User: An isoleucine on a helix of the carrier domain-containing protein from Archangium sits at the heart of the site this minibinder covers. How do the two meet?

Target: MDRNQFEDRLLTFIRKLCVENGITADIGRDTALFENRLINSMRIIDLMGFIESELSIEVPEDKLTMNFFRTPRVISDTFCPLGGDAKA

Starting binder: SKEAYRREFEERFAVFRREVEAAFEAKDLARAKEVLRGFVPDEEYLEELKDAAEEIIEGSESEEQLRERAKNLIRLVKARGRRELEEFLRQ

The predicted pose of the binder on its target:
């Protein structure tokens, strides 16, 4: 899955999370998700599930901090290139 | 000692994880929720995670969603708690 396709699906997923919190916001690739209170920090558990399903990877334990989930672009930059889902 | 704190944290977490997975395998949703609610971080460095289990219990729409969220909550809390424990002990 290429980076742009992943980011488009990620934005759709994040907008769904915001709607579930009663928030309708214009969310772009550089929108700060937690600083603008669009989602809370525990929504990282939902992002983990999305990332692992879409990219067929396991999110590394050392990436389970808020700073790796700050924006849609940071999420894609962090997880799309993880070689854990590629051949050795 | 710092090593004793880390060991006890990991042992408690392993017991918690085992009990939650056993409840889901037994299809005992009420038990799974009970175990999740009983996971209350009592360490000061974990206080921000106190309500995490209740959020997924109240917010999940199916047993399958609850199970997936519980699995990821366990991973997230362990990873953040371990990092925060190490920072707390460094003081």
């Amino acid at each position: 899955m290429d980076r742009n396709q992943f980011e488009d699906r990620l934005l759709t997923f994040i907008r769904k999370l915001c709607v579930e919190n009663g928030i309708t916001a214009d969310i772009g690739r550089d929108t700060a998700l937690f600083e603008n209170r669009l989602i809370n920090s525990m929504r990282i558990i939902d992002l983990m599930g999305f990332i692992e399903s879409e990219l067929s990877i396991e999110v590394p334990e050392d990436k389970l901090t808020m700073n790796f989930f700050r924006t849609p672009r940071v999420i894609s930059d962090t997880f799309c290139p993880l070689g854990g889902d590629a051949k050795a | 000692s710092k090593e004793a704190y880390r060991r006890e944290f990991e042992e408690r977490f392993a017991v918690f994880r085992r009990e939650v997975e056993a409840a889901f395998e037994a299809k005992d949703l009420a038990r799974a929720k009970e175990v999740l609610r009983g996971f209350v971080p009592d360490e000061e460095y974990l206080e921000e995670l106190k309500d995490a289990a209740e959020e997924i219990i109240e917010g999940s729409e199916s047993e399958e969603q609850l199970r997936e969220r519980a699995k990821n909550l366990i991973r997230l809390v362990k990873a953040r708690g371990r990092r925060e424990l190490e920072e707390f002990l460094r003081q």

Model: Every structure and outcome here comes from computation, not measurement. That isoleucine, target Ile45, lies against Arg69, Asn72 and Leu76 of binder helix 4, while Leu49 and Ala52 of binder helix 3 cover target Met42. Beside this hydrophobic patch, binder Arg69 and Arg75 form salt bridges with target Asp46 and Glu52, respectively. Each variant carries substitutions in the binder and is compared with the parent, the best design so far.

User: Predict the direction in which N72Y shifts affinity.

Model: Neither direction; predicted affinity is about the same, so the parent stays. Binder Asn72 touches target Ile45 and Met48 and hydrogen-bonds to the Ile45 backbone. Tyrosine loses that bond but keeps the packing and reaches target Gly49, perhaps an even trade.

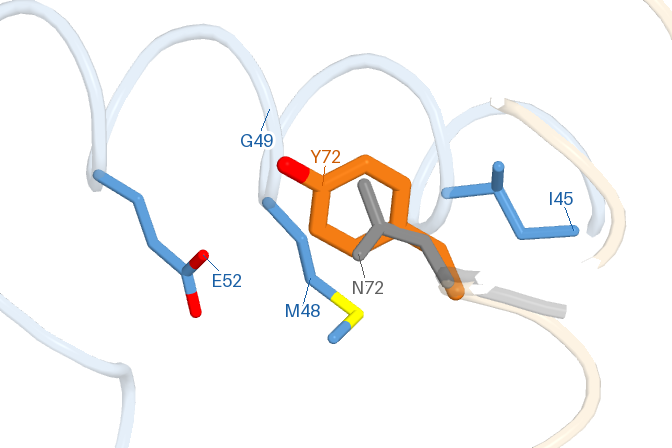
N72Y beside target Ile45, Met48 and Gly49, with the old side chain gray, the new one orange and target residues blue. In every panel, a dashed line is a polar contact in that particular model; the text follows the consensus of the predictions, so the two can differ.

User: Would one anticipate lower predicted affinity with I56E, R69V and A79G?

Model: Yes, far weaker binding is predicted, and no reliable pose emerges. Valine cannot keep binder Arg69's salt bridge to target Asp46, glycine removes the methyl against target Glu61 and Leu64, and glutamate brings charge near target Ile45. Any of these could contribute.

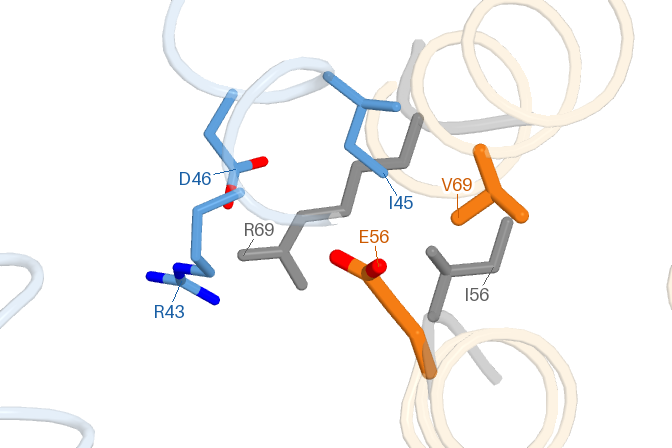
R69V and I56E laid onto the parent's pose, near target Arg43, Ile45 and Asp46.

User: Do R69S, K78N and A79R strengthen the binder's modelled hold?

Model: No, predicted binding gets much weaker, leaving the binder's placement uncertain. Serine gives up the charge facing target Asp46, and arginine may crowd the spot where binder Ala79 meets target Glu61 and Leu64. The replaced binder Lys78 only grazes Glu61.

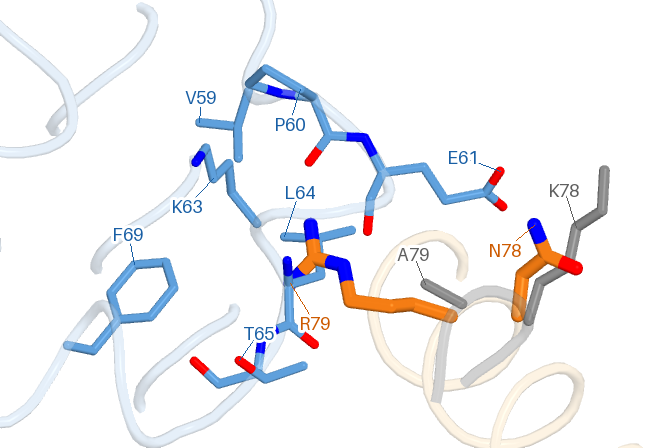
A79R and K78N laid onto the parent's pose, near target Glu61, Leu64 and Thr65.

User: Do R69E, N72L and R75W leave computed binding intact?

Model: No, they severely impair predicted binding, with no dependable pose. The new side chains cannot form the parent's salt bridges to target Asp46 and Glu52, and binder Glu69 may repel Asp46. Leucine also lacks the amide that bonds to the target backbone.

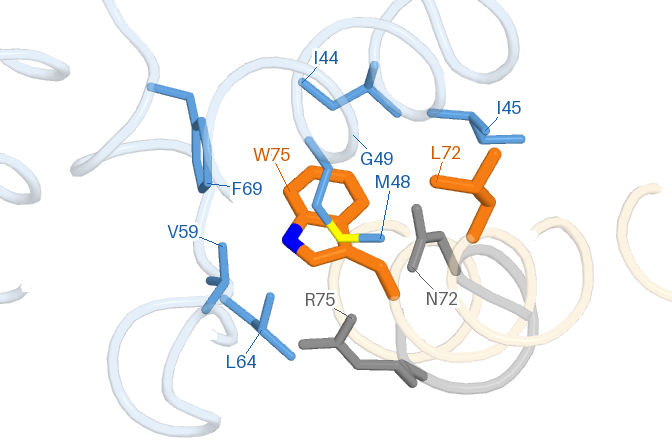
R75W and N72L near target Ile45, Met48 and Val59.

User: Which way does R75V shift predicted affinity?

Model: Downward; affinity is expected to drop, and the pose becomes uncertain. Binder Arg75 lies on target Met48, pairs with Glu52 and hydrogen-bonds to the Val59 backbone. Short, uncharged valine can make neither polar contact, a plausible reason for the loss.

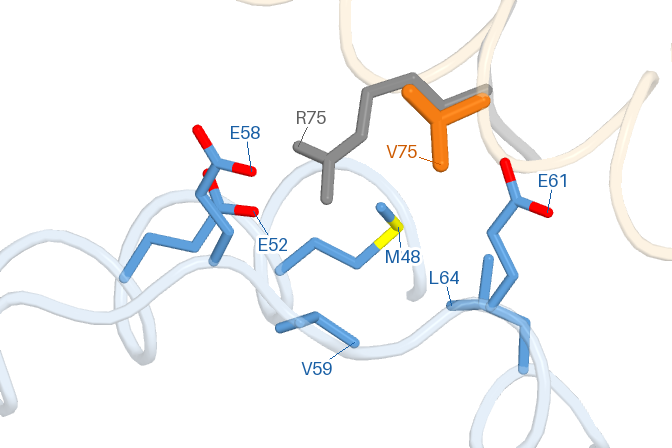
R75V near target Met48, Glu52 and Val59.

User: Would one expect the N72Y, L73W and A79R variant to bind less well than the parent?

Model: Yes, it is predicted to bind much less well, without a trustworthy pose. N72Y alone is tolerated, so suspicion falls on the combination or the added bulk at binder positions 73 and 79, where leucine brushes target Met42 and Ile45 and alanine sits against target Glu61 and Leu64.

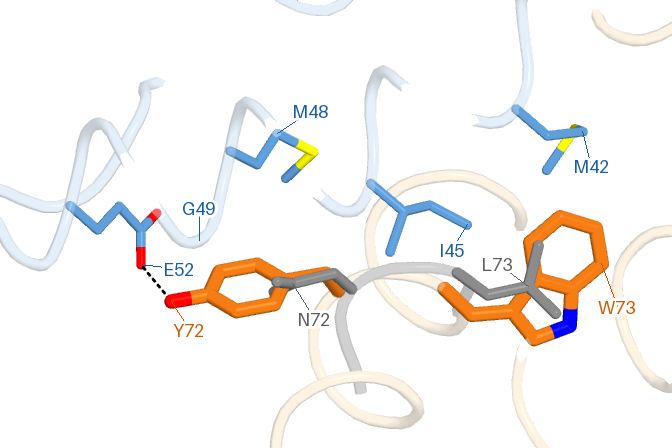
N72Y and L73W near target Met42, Ile45 and Met48.

User: Do A22E, R69H and L76V strengthen the modelled hold on the target?

Model: Yes, predicted binding strengthens, and this variant becomes the parent. Binder His69 still touches target Ile45, losing both the Asp46 salt bridge and the like-charge approach to target Arg43. Binder Val76 only skims the patch around Ile45 where leucine packed, and position 22, on helix 1, makes no steady contact. Binder Glu55 gains a salt bridge to Arg43, while binder Asn72 loses its backbone bond. These mixed changes single out no cause.

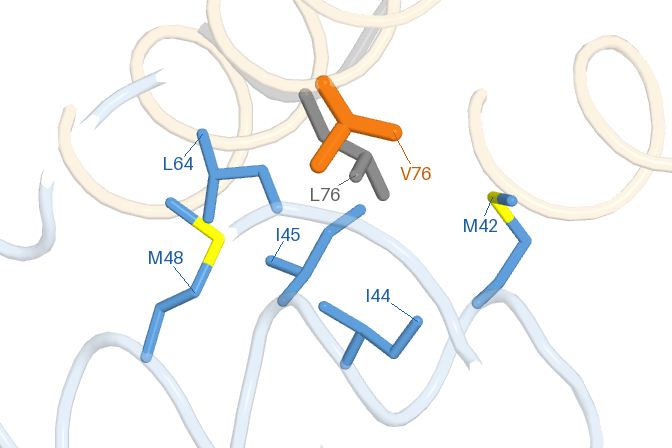
L76V near target Ile44, Ile45, Met48 and Leu64.

User: Is computed binding left intact by R17E, D51E and E68K?

Model: No, predicted binding is badly impaired, with no settled pose. Binder Arg17 and Asp51 make no steady target contact, and binder Glu68 only grazes target Gly49, so the contacts do not explain this.

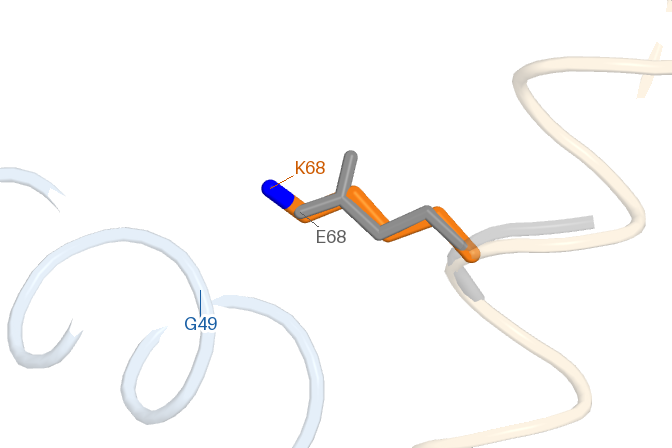
E68K near target Gly49.

User: Predict how R17E, L73F and R83E shift affinity.

Model: Downward; predicted affinity drops. Binder Phe73 still meets target Ile45, and binder Glu83 stays on target Thr65, adding a hydrogen bond to the Met66 backbone. Binder position 17 remains out of contact. Binder Lys78 leaves target Glu61, but packing grows elsewhere, so the cause is unclear.

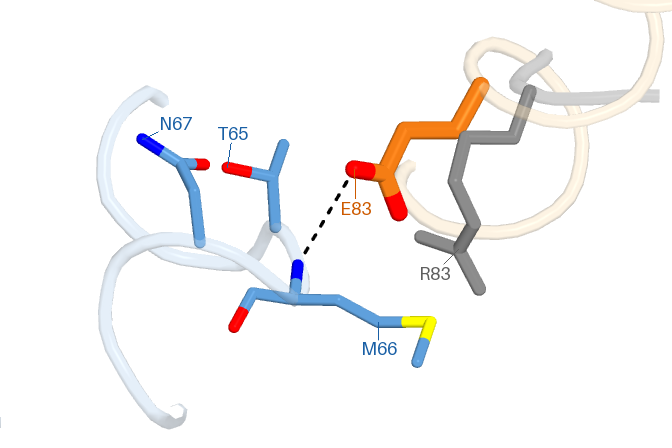
R83E near target Thr65, Met66 and Asn67, with the parent laid onto the new pose.

User: Would one anticipate poorer modelled binding from A52R, L73Y and R83N?

Model: Yes, far poorer binding is predicted, and the pose is unresolved. The original binder residues rest on target Met42, Ile45 and Thr65, respectively. Arginine and tyrosine bring bulk and polarity to the hydrophobic patch, which may not accommodate them.

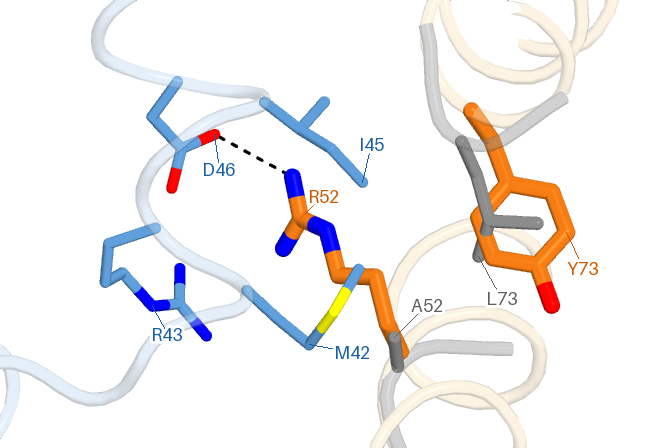
A52R and L73Y near target Met42, Arg43 and Ile45.

User: Do N72F, R75F and A79L tighten the binder's predicted grip?

Model: No, modelled binding is much weaker, with no credible placement. Phenylalanine cannot reproduce binder Arg75's bonds to target Glu52 and Val59, and larger residues at binder positions 72 and 79 may crowd target Met48 and Leu64.

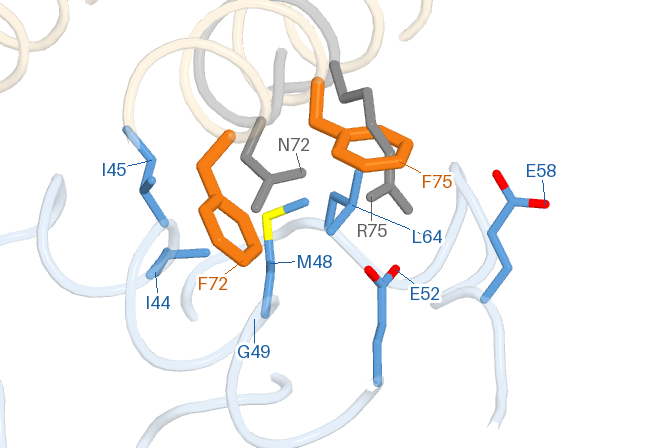
R75F and N72F laid onto the parent's pose, near target Ile45, Met48 and Glu52.

User: Is binding expected to stay intact with A52W, H69M and A79H?

Model: No, predicted binding suffers greatly, and no clear pose remains. The binder's alanines fit against target Met42 and Leu64, possibly with little room for rings. The effect of methionine replacing histidine beside target Ile45 cannot be separated from theirs.

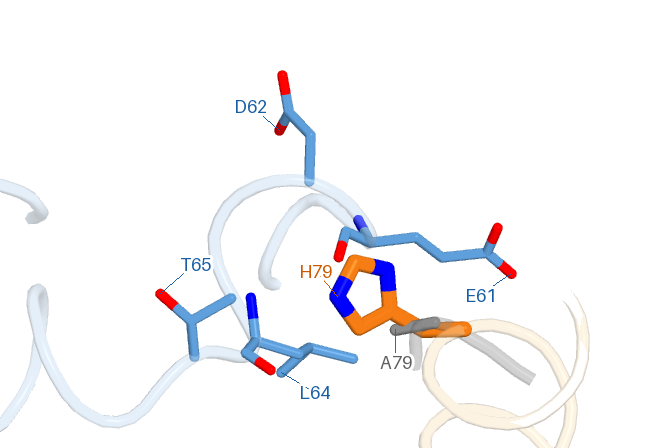
A79H near target Glu61, Leu64 and Thr65.

User: In which direction do L73F, K78I and R82Y move computed affinity?

Model: Sharply downward, by prediction, with the pose in doubt. In the parent, binder Lys78 touches target Glu61 and binder Arg82 forms a salt bridge with it. Removing both positive charges may be costly, though phenylalanine beside target Ile45 could also contribute.

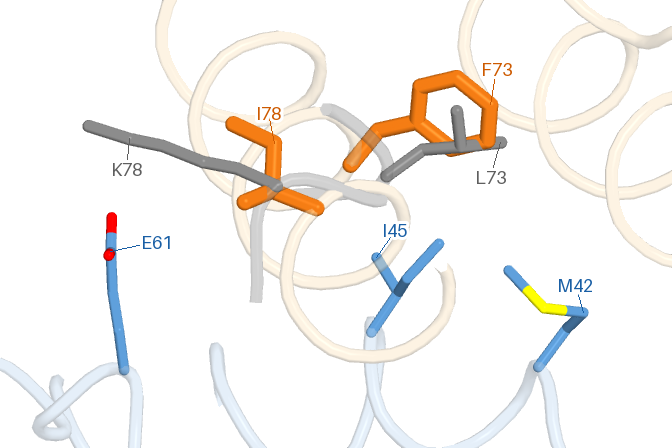
L73F and K78I near target Met42, Ile45 and Glu61.

User: Would one expect H69L to bind less well than the parent?

Model: Yes, it is predicted to bind far less well, and the binder has no reliable placement. Binder His69 touches target Ile45, yet hydrophobic leucine cannot stand in for it. With target Asp46 nearby, this position may prefer a polar side chain.

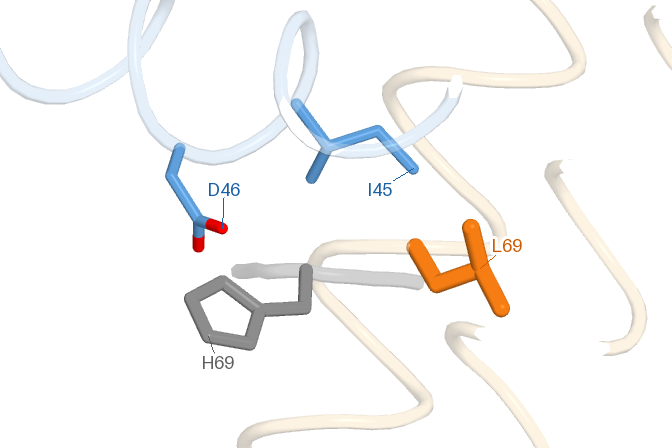
H69L laid onto the parent's pose, near target Ile45 and Asp46.

User: Do H69R, N72R and R82P strengthen modelled binding?

Model: No, predicted binding gets far weaker. Binder Arg69 regains the salt bridge to target Asp46, and binder Arg72 extends its position's packing from target Met48 to Ile45 and Gly49. However, proline removes binder Arg82's salt bridge to target Glu61 and may distort helix 4.

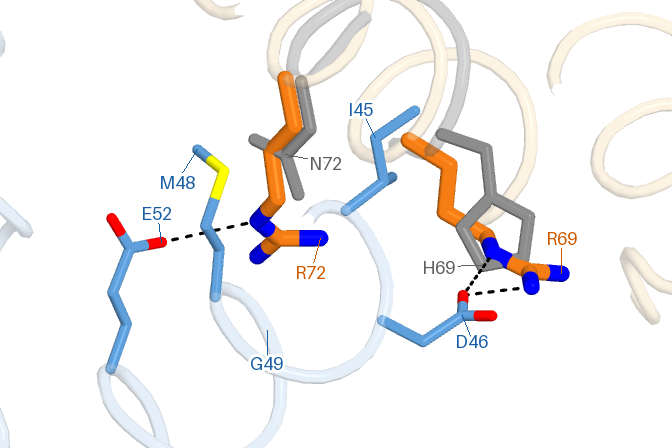
N72R and H69R near target Ile45, Asp46 and Met48.

User: Does H69R alone leave computed binding intact?

Model: Yes, and it greatly improves predicted binding, making this the parent. Binder Arg69 trades histidine's packing on target Ile45 for the Asp46 salt bridge, which apparently outweighs the nearby positive charge of target Arg43. Binder Ile56 now meets Ile45 and binder Asn72 recovers its backbone bond, although binder Glu55 loses Arg43. The previous variant's decline therefore points to N72R, R82P or both.

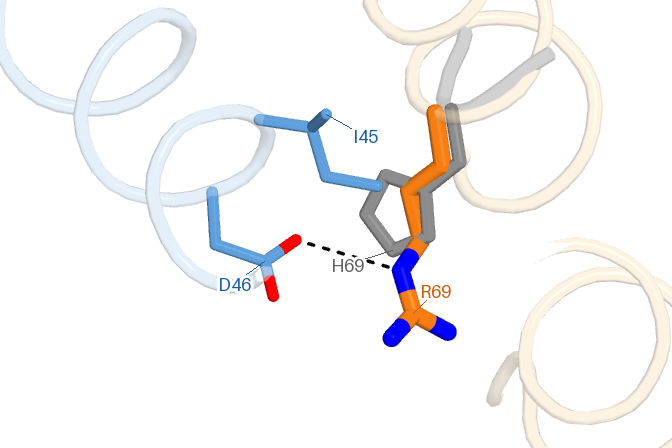
H69R near target Ile45 and Asp46.

User: Predict the shift in affinity from K50E, A53V and R83E.

Model: Downward; computed affinity drops. Binder positions 50 and 53 make no steady target contact before or after, while binder Glu83 only brushes target Thr65, where arginine packed. This variant and the earlier one containing R83E both fare worse, but neither isolates it.

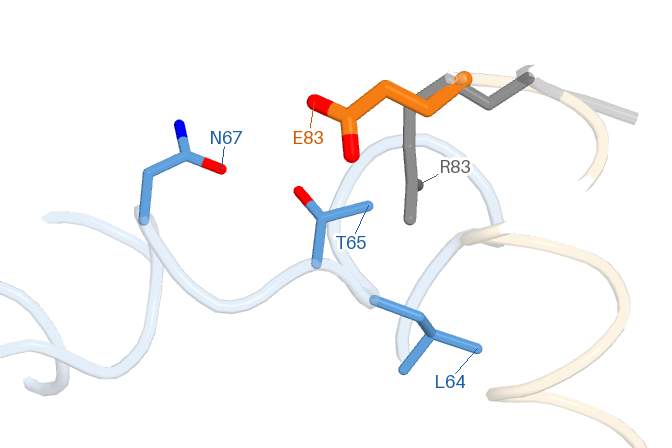
R83E near target Leu64, Thr65 and Asn67.

User: Would one anticipate lower computed affinity with A52P, N72M and L73Y?

Model: Yes, much weaker binding is predicted. Packing persists at each position, and binder Tyr73 adds target Met42. However, binder Met72 loses the hydrogen bond to target Ile45, and proline may disturb binder helix 3. N72Y loses that bond harmlessly in the starting design, so its loss may not be the explanation.

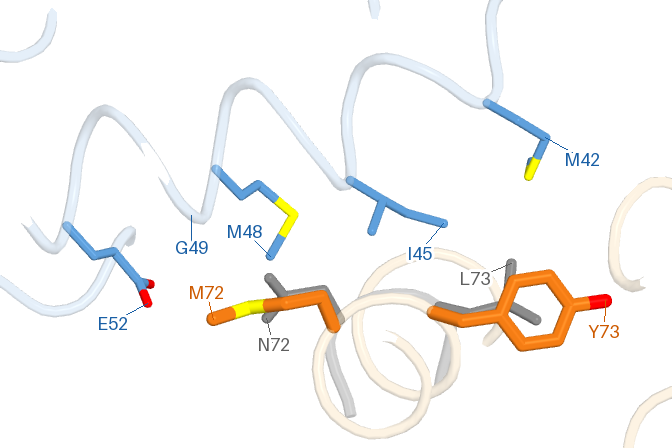
N72M and L73Y near target Met42, Ile45 and Met48.

User: Do E48S, E68D and R75H strengthen the binder's modelled hold?

Model: No, predicted binding weakens greatly, with no convincing pose. Histidine, shorter and mostly neutral, probably cannot match binder Arg75's bonds to target Glu52 and Val59. Serine may also lose binder Glu48's hydrogen bond to target Ser41, while binder Glu68 has little contact to lose.

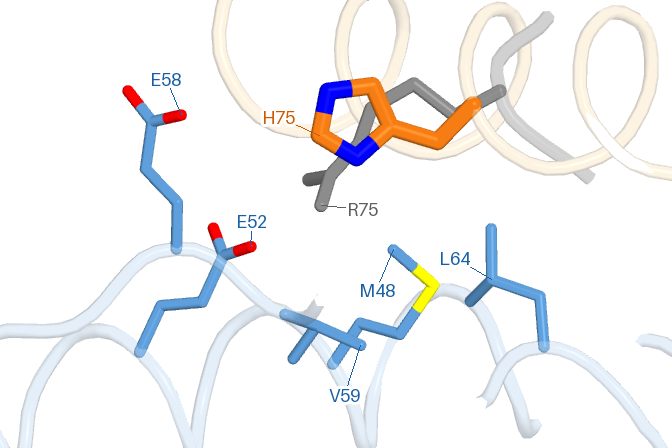
R75H near target Met48, Glu52 and Val59.

User: Which design comes out best overall?

Model: The parent made by H69R alone, which has a confidently modelled interface and is predicted to bind far better than the start. With Arg69 restored, it differs only by A22E and L76V. Binder Val76 now rests on target Met48, making it the likelier contributor, but neither substitution is tested alone.

Final binder: SKEAYRREFEERFAVFRREVEEAFEAKDLARAKEVLRGFVPDEEYLEELKDAAEEIIEGSESEEQLRERAKNLIRVVKARGRRELEEFLRQ

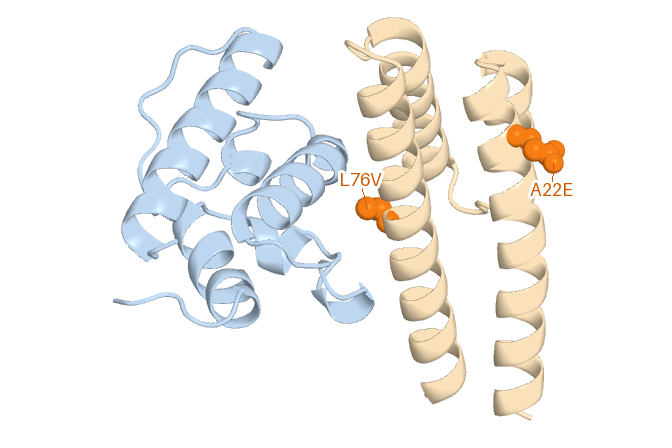
The final complex, with the target pale blue, the binder pale orange and the A22E and L76V side chains as orange spheres.

User: What does this target want from a binder?

Model: The predictions favor compact hydrophobic packing bordered by positive charges. On the binder, Leu49 and Ala52 cover target Met42, Ile56 and Leu73 meet target Ile45, Val76 meets target Met48, and Ala79 fits against target Leu64.

The best-supported choices are binder Arg69, facing target Asp46, and binder Arg75, reaching target Glu52 and the Val59 backbone. Binder Asn72 bonds to the target backbone, though tyrosine is tolerated there in the starting design. Less directly, the predictions favor keeping binder Lys78 and Arg82 beside target Glu61, binder Arg83 on target Thr65, and binder Glu48 at target Ser41.

They argue against leucine at binder position 69 and valine at 75. Bulky residues at 52 and 79, aromatics at 73 and prolines in the contacting helices also look unfavorable, though that evidence comes only from combined substitutions.